# Antibody variants against a bacterial CheW-like domain

The binder covers a mixed surface on its target, a bacterial CheW-like domain-containing protein. Hydrophobic side chains from helices and strands lie beside an acidic strand segment, and loops around them offer both polar side chains and exposed backbone.

Target sequence: MDNNALKDVFAKQQKQNVGEELHSDSEHIVQLIGFVVGTEEFAVPILNVKEIIKPIDFTRVPGTPNYVMGVFNLRGNVYPLINLRMKFGIPQTKQDKDTRYLVVNHNDEIAGFVIDKLTEAIRIDENQIDPIPDTFNEQENLLYGIAKQGDRLTTILRVDNLLKRNF

The binder is an antibody Fv with this starting sequence: VH: QVQLVQSGAEVKKPGSSVKVSCKASGGTFNRGHAHWVRQAPGQGLEWMGGINPRYGITDYNQRFKGRVTITADESTSTAYMELSSLRSEDTAVYYCARSPGGLMYEYLFAYWGQGTLVTVSS VL: DIVMTQTPLSLSVTPGQPASISCRSSQSLQYGEGIYALHWYLQKPGQSPQLLIYFASKRFSGVPDRFSGSGSGTDFTLKISRVEAEDVGVYYCMQLLLLPLTFGQGTKLEIK

Predicted structure:
């Protein structure tokens, strides 16, 4: 069951919160990086984020699904670039000044995700993350849960499942 | 069962604005995106834009560049479309449409309002 | 913008006979393996549009199985195996690969 992969990332973050001068008053706190794709806000665990960069050139790779834009070179390493709008079935639009590549890592599997806009870091009690209703999971398994802070709703992605072989 | 009820027909002069409402009842309103599609007399369908009512984030057809404003009020389950600087070619039936919600389905127009005729005449 | 071209623009069919409507896009609508960003709608006379087929081939809830969709890349087809009187109206394809969303011009189906 792939929920264990994200729980392991959250457990690692929670240990770091206690041991690295972060507040220890809630050992259930997790940290996420928020971003927009289309008209929705998503997030991933901060420990899955390698870096966030402005778009750079990429090279198309023939024979891949349309949501694989190609590969890009980041300081001598070559990584796949994934079009999240297309992977989520969201119509494409022109990139603008807010477009970023969100470079993620899970167990040394690395890819760049094209996102429309970075928003902010999110600090939340893990117990406040609701499970995904069955009506949202069409192929499974890209969505982990829903974080709610006041009126703000953020969908947490399963980075491990997003990094599974895309072609 | 989701039902969409739009505001009534309007007659407007060139240069003015119109605001059409679309109230949803039944179902889970805050899940699905709201979209606006128009149809001039004897013509086809034209997408104008859409909104995620939870966040207020919009997508617009650039053909309408700055003349269309789409908003939503979750407390009343109502979406709005305002079209400014009206011209005679804006005479059309304006439909609201809503998705069932969910990843990959936000641009699936599963539910439609009855349409609102807007007539622009000098 | 992706241009959607429907043929024929008008179709007159004897009840019980099949009908076929073509929709062609100016570029490929594939965005996943076997997944195409193309929906079909029917607008019956005096009514709002209604969804028939989504992602090229999937029937929406309540749509009779005499309706089917197929196609790939840039060429898509809506078929009605046996036309009934209630099928009269204008059929539209719509692409959702690229903003703005665009519709075909429509195909008017009439009964002979």
């Amino acid at each position: 069951m792939d929920n264990n992969a994200l729980k392991d990332v959250f457990a690692k973050q929670q240990k770091q919160n206690v041991g690295e001068e972060l507040h220890s008053d809630s050992e259930h706190i997790v940290q996420l990086i928020g971003f927009v794709v289309g008209t929705e806000e998503f997030a991933v665990p901060i420990l899955n984020v390698k870096e966030i960069i402005k778009p750079i050139d990429f090279t198309r790779v023939p024979g891949t699904p349309n949501y694989v834009m190609g590969v890009f070179n980041l300081r001598g390493n070559v990584y796949p670039l994934i079009n999240l709008r297309m992977k989520f079935g969201i119509p494409q639009t022109k990139q603008d000044k807010d477009t970023r590549y969100l470079v993620v890592n899970h167990n040394d599997e690395i890819a760049g995700f094209v996102i429309d806009k970075l928003t902010e870091a999110i600090r939340i009690d893990e117990n406040q993350i609701d499970p995904i209703p069955d009506t949202f999971n069409e192929q499974e398994n890209l969505l982990y849960g829903i974080a709610k802070q006041g009126d703000r709703l953020t969908t947490i992605l399963r980075v491990d499942n997003l990094l599974k072989r895309n072609f | 069962q989701v039902q969409l009820v739009q505001s009534g027909a309007e007659v407007k002069k060139p240069g003015s604005s119109v605001k059409v409402s679309c109230k949803a009842s039944g179902g889970t309103f805050n899940r699905g995106h709201a979209h606006w599609v128009r149809q001039a007399p004897g013509q086809g369908l034209e997408w104008m834009g859409g909104i995620n009512p939870r966040y207020g984030i919009t997508d617009y057809n650039q053909r309408f560049k700055g003349r269309v404003t789409i908003t939503a009020d979750e407390s009343t389950s109502t979406a709005y479309m305002e079209l400014s600087s009206l011209r005679s070619e804006d005479t059309a039936v304006y439909y609201c449409a809503r998705s069932p919600g969910g990843l990959m389905y936000e641009y699936l127009f599963a539910y439609w309002g009855q349409g609102t005729l807007v007539t622009v005449s000098s | 913008d992706i241009v959607m071209t429907q043929t024929p623009l008008s179709l007159s069919v004897t009840p019980g006979q099949p009908a076929s409507i073509s929709c062609r896009s100016s570029q490929s609508l594939q965005y996943g393996e076997g997944i195409y960003a193309l929906h079909w709608y029917l607008q019956k006379p005096g009514q709002s549009p209604q969804l028939l087929i989504y992602f090229a081939s999937k029937r929406f809830s309540g749509v009779p199985d005499r309706f089917s969709g197929s196609g790939s890349g840039t060429d898509f087809t809506l078929k009605i195996s046996r036309v009934e009187a209630e099928d009269v109206g204008v059929y539209y394809c719509m692409q959702l690969l690229l903003l703005p969303l665009t519709f075909g011009q429509g195909t008017k189906l009439e009964i002979k």

Binder residues are marked HC (heavy chain) or LC (light chain), and unmarked residues belong to the target. Numbering runs sequentially along each chain and follows no antibody scheme. All structures and binding effects here are computed and would need experiments to confirm them. Each variant is made from and compared with the parent sequence, meaning the best design so far.

## CDR-H3 and CDR-L1 around target F88 and P91

With HC L103K, computed binding goes down. The parent's leucine, in CDR-H3, rests against target F42, F88 and L143, a wholly hydrophobic group. The variant cannot be placed reliably, so its contacts are unknown. A likely cost is that lysine brings a charge to side chains that cannot replace the water around it.

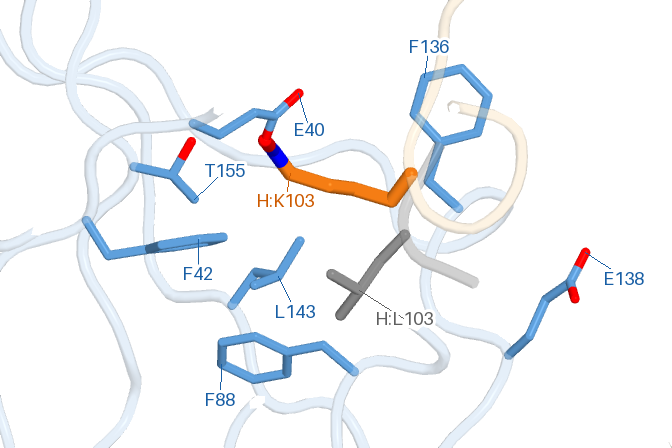
HC L103K beside target F42, F88 and L143, with the old side chain in gray, the new one in orange and target residues in blue. In every panel, a dashed line is a polar contact in that particular model; the text counts only contacts that most of the models share.

HC Y107M, further along CDR-H3, makes the modelled interaction much weaker. The tyrosine lies against target P91, while the methionine has no dependable placement. Aromatic rings pair well with proline rings, and a flexible methionine may be a poor substitute for that flat face.

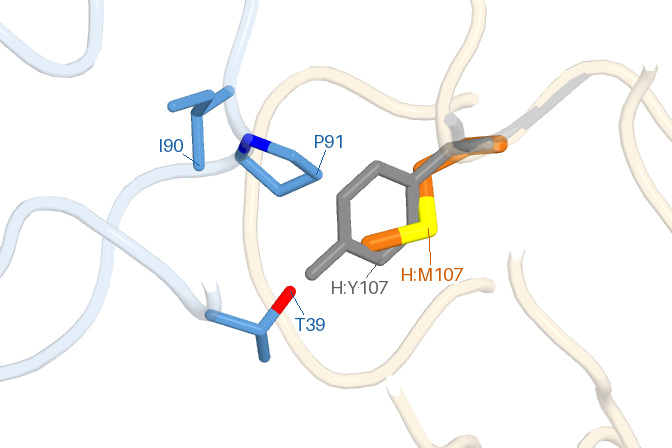
HC Y107M with target T39, I90 and P91.

In CDR-L1, LC Y31V lowers computed binding. The tyrosine touches target M86 and G89. Valine may be too short to reach this surface, although the variant's structure is too uncertain to show it.

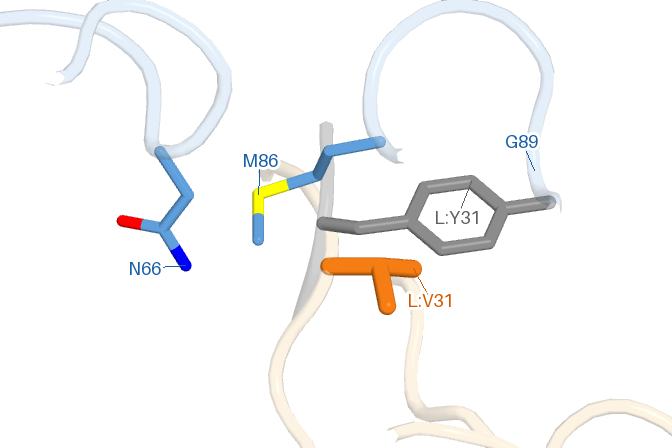
LC Y31V with target N66, M86 and G89.

## CDR-H2 at target T39 and E40

The mutation HC N52T sends computed binding far down. The asparagine sits against target T39 and hydrogen-bonds both to its backbone and to E40. No trustworthy arrangement emerges for threonine. It is also polar, but it is shorter and branched, and its hydroxyl probably cannot reproduce the bonding geometry of an amide.

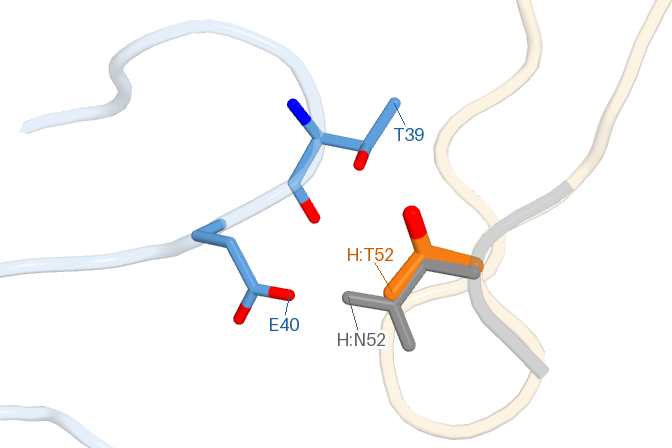
HC N52T, laid onto the parent's pose, with target T39 and E40.

## CDR-H3 and the light chain along target M86 to Q92

Combining HC L103V with LC L96A weakens the modelled interaction. In the parent sequence, HC L103 meets target F42, F88 and L143, whereas LC L96 only grazes P91. Neither replacement can be located with confidence. Lost reach at HC 103 is a plausible cause, but the effects of the two mutations cannot be separated.

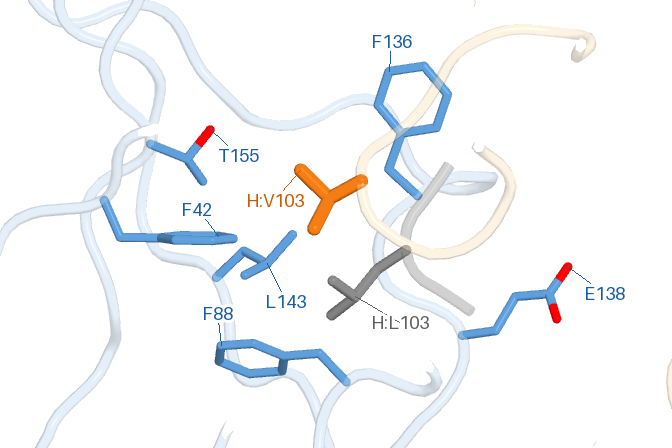
HC L103V with target F42, F88 and L143.

Combining LC Y31I with LC L98Y strengthens the modelled interaction, and this variant becomes the parent sequence. LC I31 keeps the contact with target M86 but gives up G89, and LC Y98 in CDR-L3 lies against Q92 as the leucine did. The backbone hydrogen bond from LC Q30 to N66 is lost.

These contacts do not explain the gain. Isoleucine may reach M86 better than valine could, and tyrosine may cover more of Q92, but neither mutation can take the credit alone.

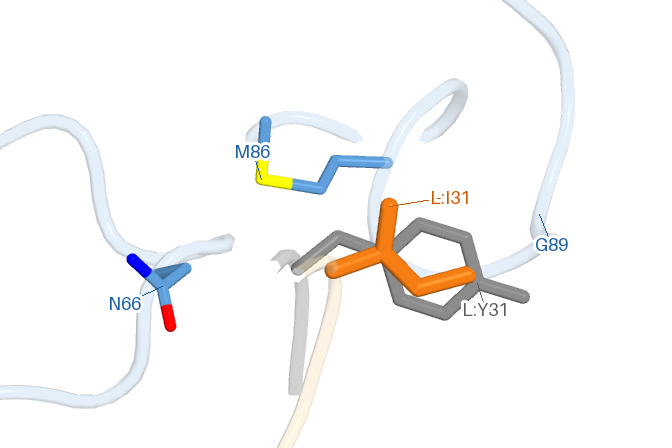
LC Y31I with target N66, M86 and G89.

On the new parent sequence, HC L103F brings computed binding down. Phenylalanine touches the same target residues as leucine does in this parent: F42, F88, Q139 and L143. Its neighbour HC M104, however, loses a backbone-to-backbone hydrogen bond with F88 and its contact with G89. Elsewhere, LC Q30 trades packing against N66 for a backbone hydrogen bond. The larger ring seems to fit only by disturbing CDR-H3, which suggests that shape matters here as well as hydrophobicity.

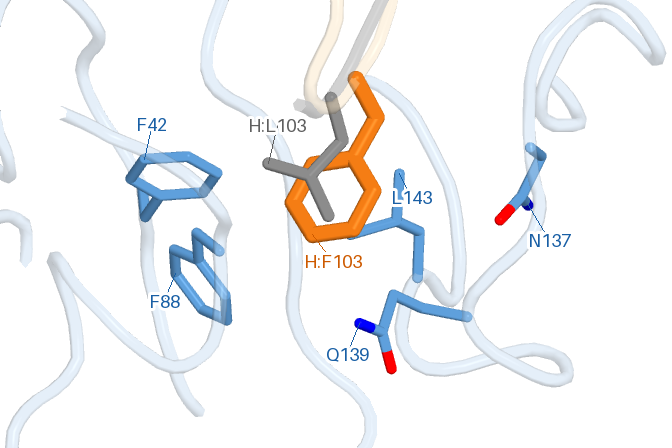
HC L103F with target F42, F88, Q139 and L143.

When HC Y107L and LC Q30M are made together, the modelled interaction gets much weaker. The parent's residues contact target P91 and N66 respectively, and the variant's binding arrangement is unresolved. LC Q30M may contribute, but the result agrees with HC Y107M in suggesting that P91 is best met by an aromatic ring at this position.

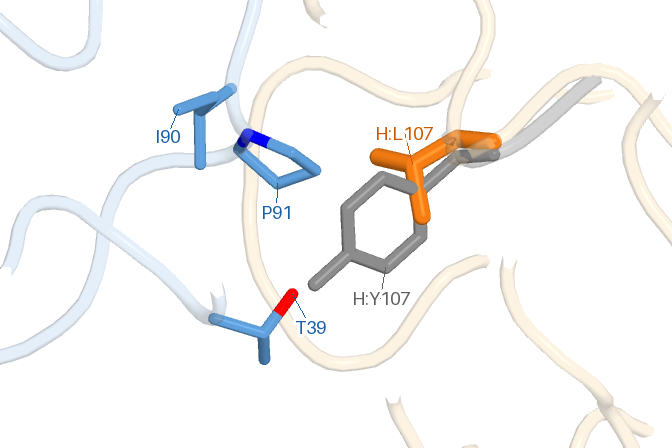
HC Y107L, laid onto the parent's pose, with target T39, I90 and P91.

## CDR-H2 beside the acidic strand

Computed binding goes up with HC Y55N, which is carried forward. The tyrosine rests against target E40, E41 and R152 and hydrogen-bonds to the backbone of L153. Asparagine gives up all of this for a hydrogen bond to the backbone of T39. A small amide may suit this charged patch better than a ring that partly shields it from water, so touching more residues is not necessarily an advantage.

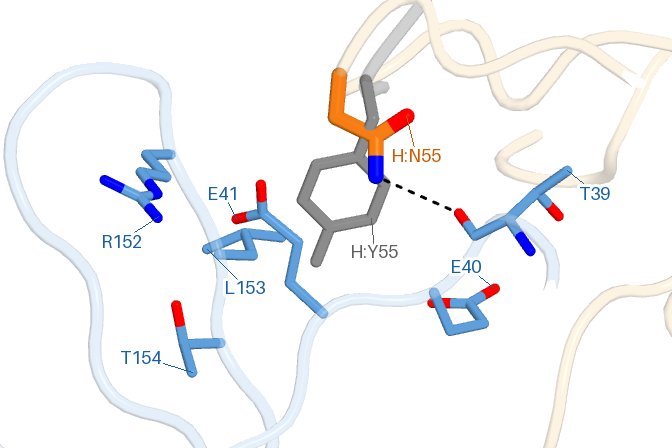
HC Y55N with target T39, E40, E41, R152 and L153.

## CDR-L3 along target Q92

LC L97F makes the modelled interaction stronger and joins the parent sequence. The backbone-to-backbone hydrogen bond with target Q92 persists, and the ring adds a contact with M86. Methionine sits comfortably against aromatic rings, so the gain probably comes from extra hydrophobic contact on an intact backbone pairing.

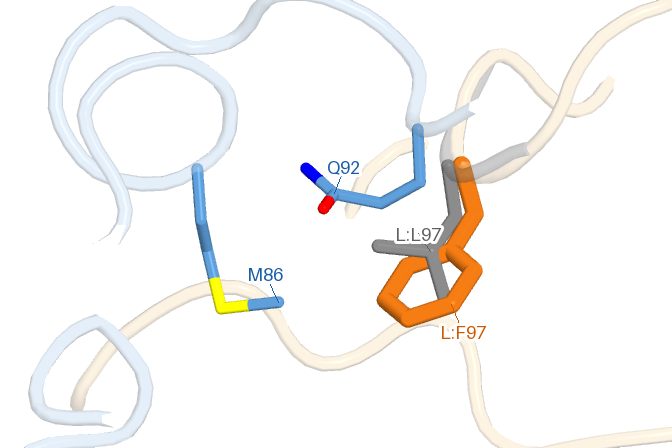
LC L97F with target M86 and Q92.

LC L99M leaves computed binding about the same, and the parent sequence keeps its leucine. Either residue lies against target P91 and pairs its backbone with that of Q92. A contact appears between HC D59 and T39 without evident benefit. The two similarly sized hydrophobic side chains seem to do the same job.

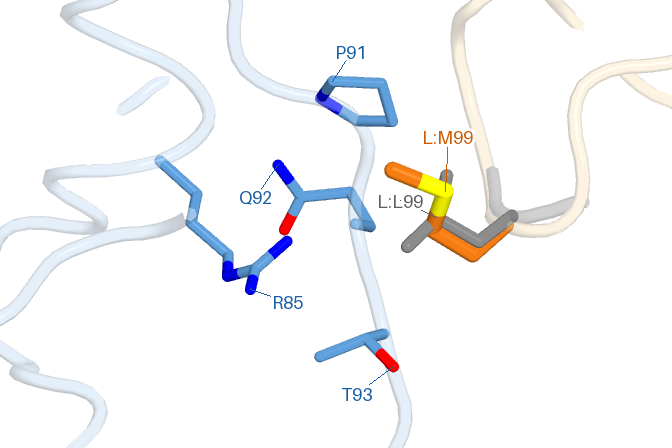
LC L99M with target R85, P91, Q92 and T93.

## Both chains across target F88 to P91

For the pair HC M104Q and LC I31H, computed binding goes down. The methionine contacts target F88, G89 and Q139, and its backbone bonds to that of F88. Glutamine only brushes this area and lacks the bond. The histidine keeps M86 and adds contact with G89, including a hydrogen bond to its backbone.

Elsewhere, HC G102 gains a backbone hydrogen bond with T135, HC E106 exchanges packing against E40 for a hydrogen bond to T39, and LC Q30 leaves N66. The loss at HC 104 may outweigh the new polar contacts, though this variant does not isolate it.

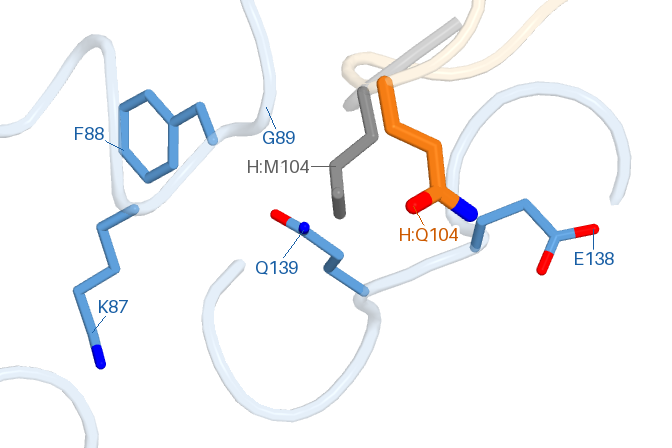
HC M104Q with target F88, G89, E138 and Q139.

A variant carrying HC L103Q and LC Y98Q has a weaker modelled interaction. HC Q103 still touches target F88 and L143 but loses F42, while LC Q98 keeps Q92 but loses T93. The backbone bond between HC M104 and F88 also disappears, as it does with HC L103F. A polar amide probably suits the hydrophobic cluster poorly, but either mutation could contribute.

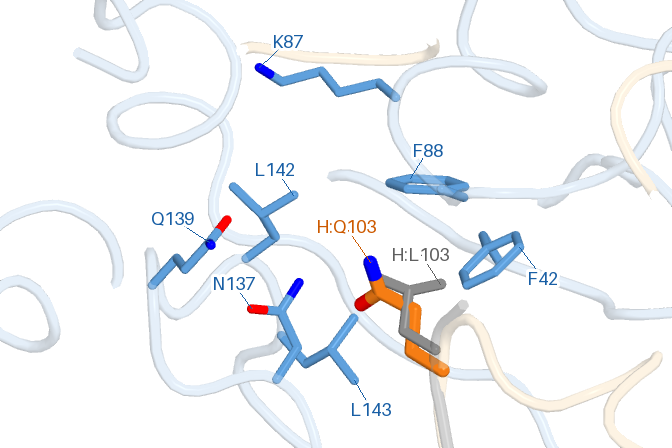
HC L103Q with target F42, F88 and L143.

With LC L101W in CDR-L3, computed binding drops sharply. The leucine sits against target P91, and the model gives no reliable position for the tryptophan. Because HC Y107 and LC L99 also gather around this proline, there may be no room for such a large ring system.

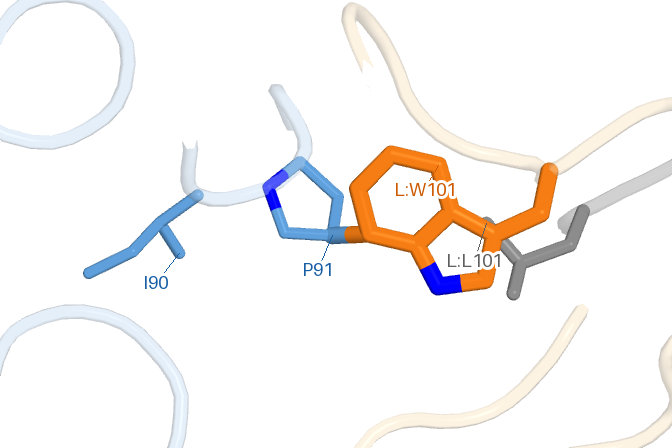
LC L101W with target I90 and P91.

The modelled interaction gets weaker with HC M104I. Isoleucine only skims target F88, G89, E138 and Q139, and the methionine's backbone bond to F88 is gone. LC F97 gains contact with Q92, while HC H33 loses packing against E40 and LC Q30 against N66. Isoleucine and glutamine lose the same contacts despite their different polarity, so this position probably needs a side chain that is long and flexible as well as nonpolar.

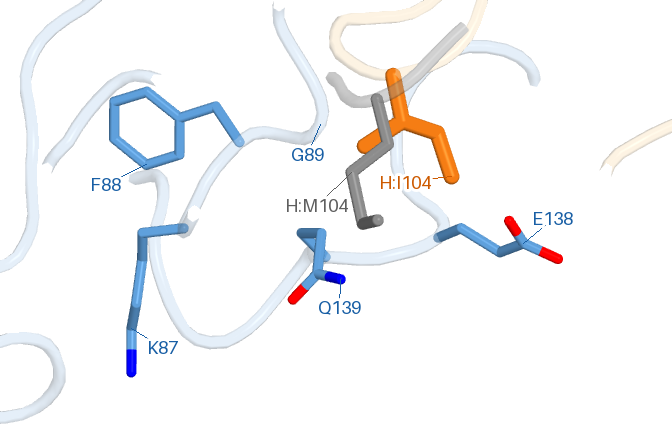
HC M104I with target F88, G89, E138 and Q139.

## The whole interface

The best design of the series carries HC Y55N, LC Y31I, LC L97F and LC L98Y. Its computed binding is far stronger than that of the starting design, and its interface is predicted with confidence.

Final sequence: VH: QVQLVQSGAEVKKPGSSVKVSCKASGGTFNRGHAHWVRQAPGQGLEWMGGINPRNGITDYNQRFKGRVTITADESTSTAYMELSSLRSEDTAVYYCARSPGGLMYEYLFAYWGQGTLVTVSS VL: DIVMTQTPLSLSVTPGQPASISCRSSQSLQIGEGIYALHWYLQKPGQSPQLLIYFASKRFSGVPDRFSGSGSGTDFTLKISRVEAEDVGVYYCMQLFYLPLTFGQGTKLEIK

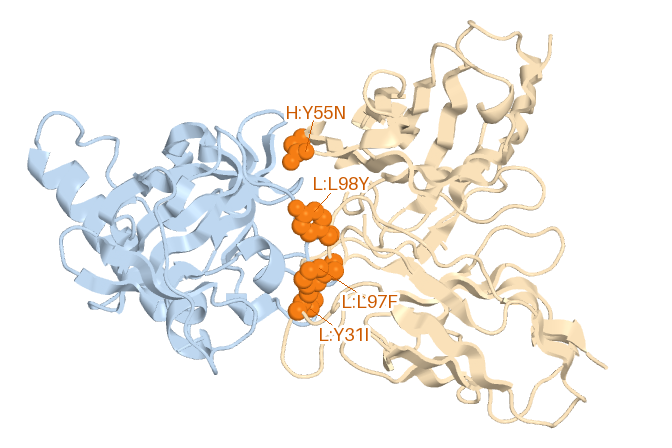
The whole final complex, with the target in pale blue, the binder in pale orange and the side chains that differ from the start as orange spheres.

The predictions favor a binder that closely fits two hydrophobic sites. At target F42, F88 and L143, they prefer leucine at HC 103, followed by methionine at HC 104 with its backbone bonded to F88. Around P91, they prefer tyrosine at HC 107, leucine at LC 101, and either leucine or methionine at LC 99. CDR-L3 should keep its backbone pairing with Q92, with phenylalanine at LC 97 reaching M86. LC I31 and LC Y98 are supported only as a pair.

At T39 and E40, the predictions favor small amides, with asparagine at both HC 52 and HC 55. The final model also has hydrogen bonds from HC H33 to this patch, and salt bridges from HC R54 to E40 and from LC K58 to E138, though no variant tests those positions.

The changes to avoid, on these predictions, are charge, polarity or a different size at HC 103, loss of the ring at HC 107, added bulk at LC 101, threonine at HC 52, and replacements that pull the HC 104 backbone away from F88.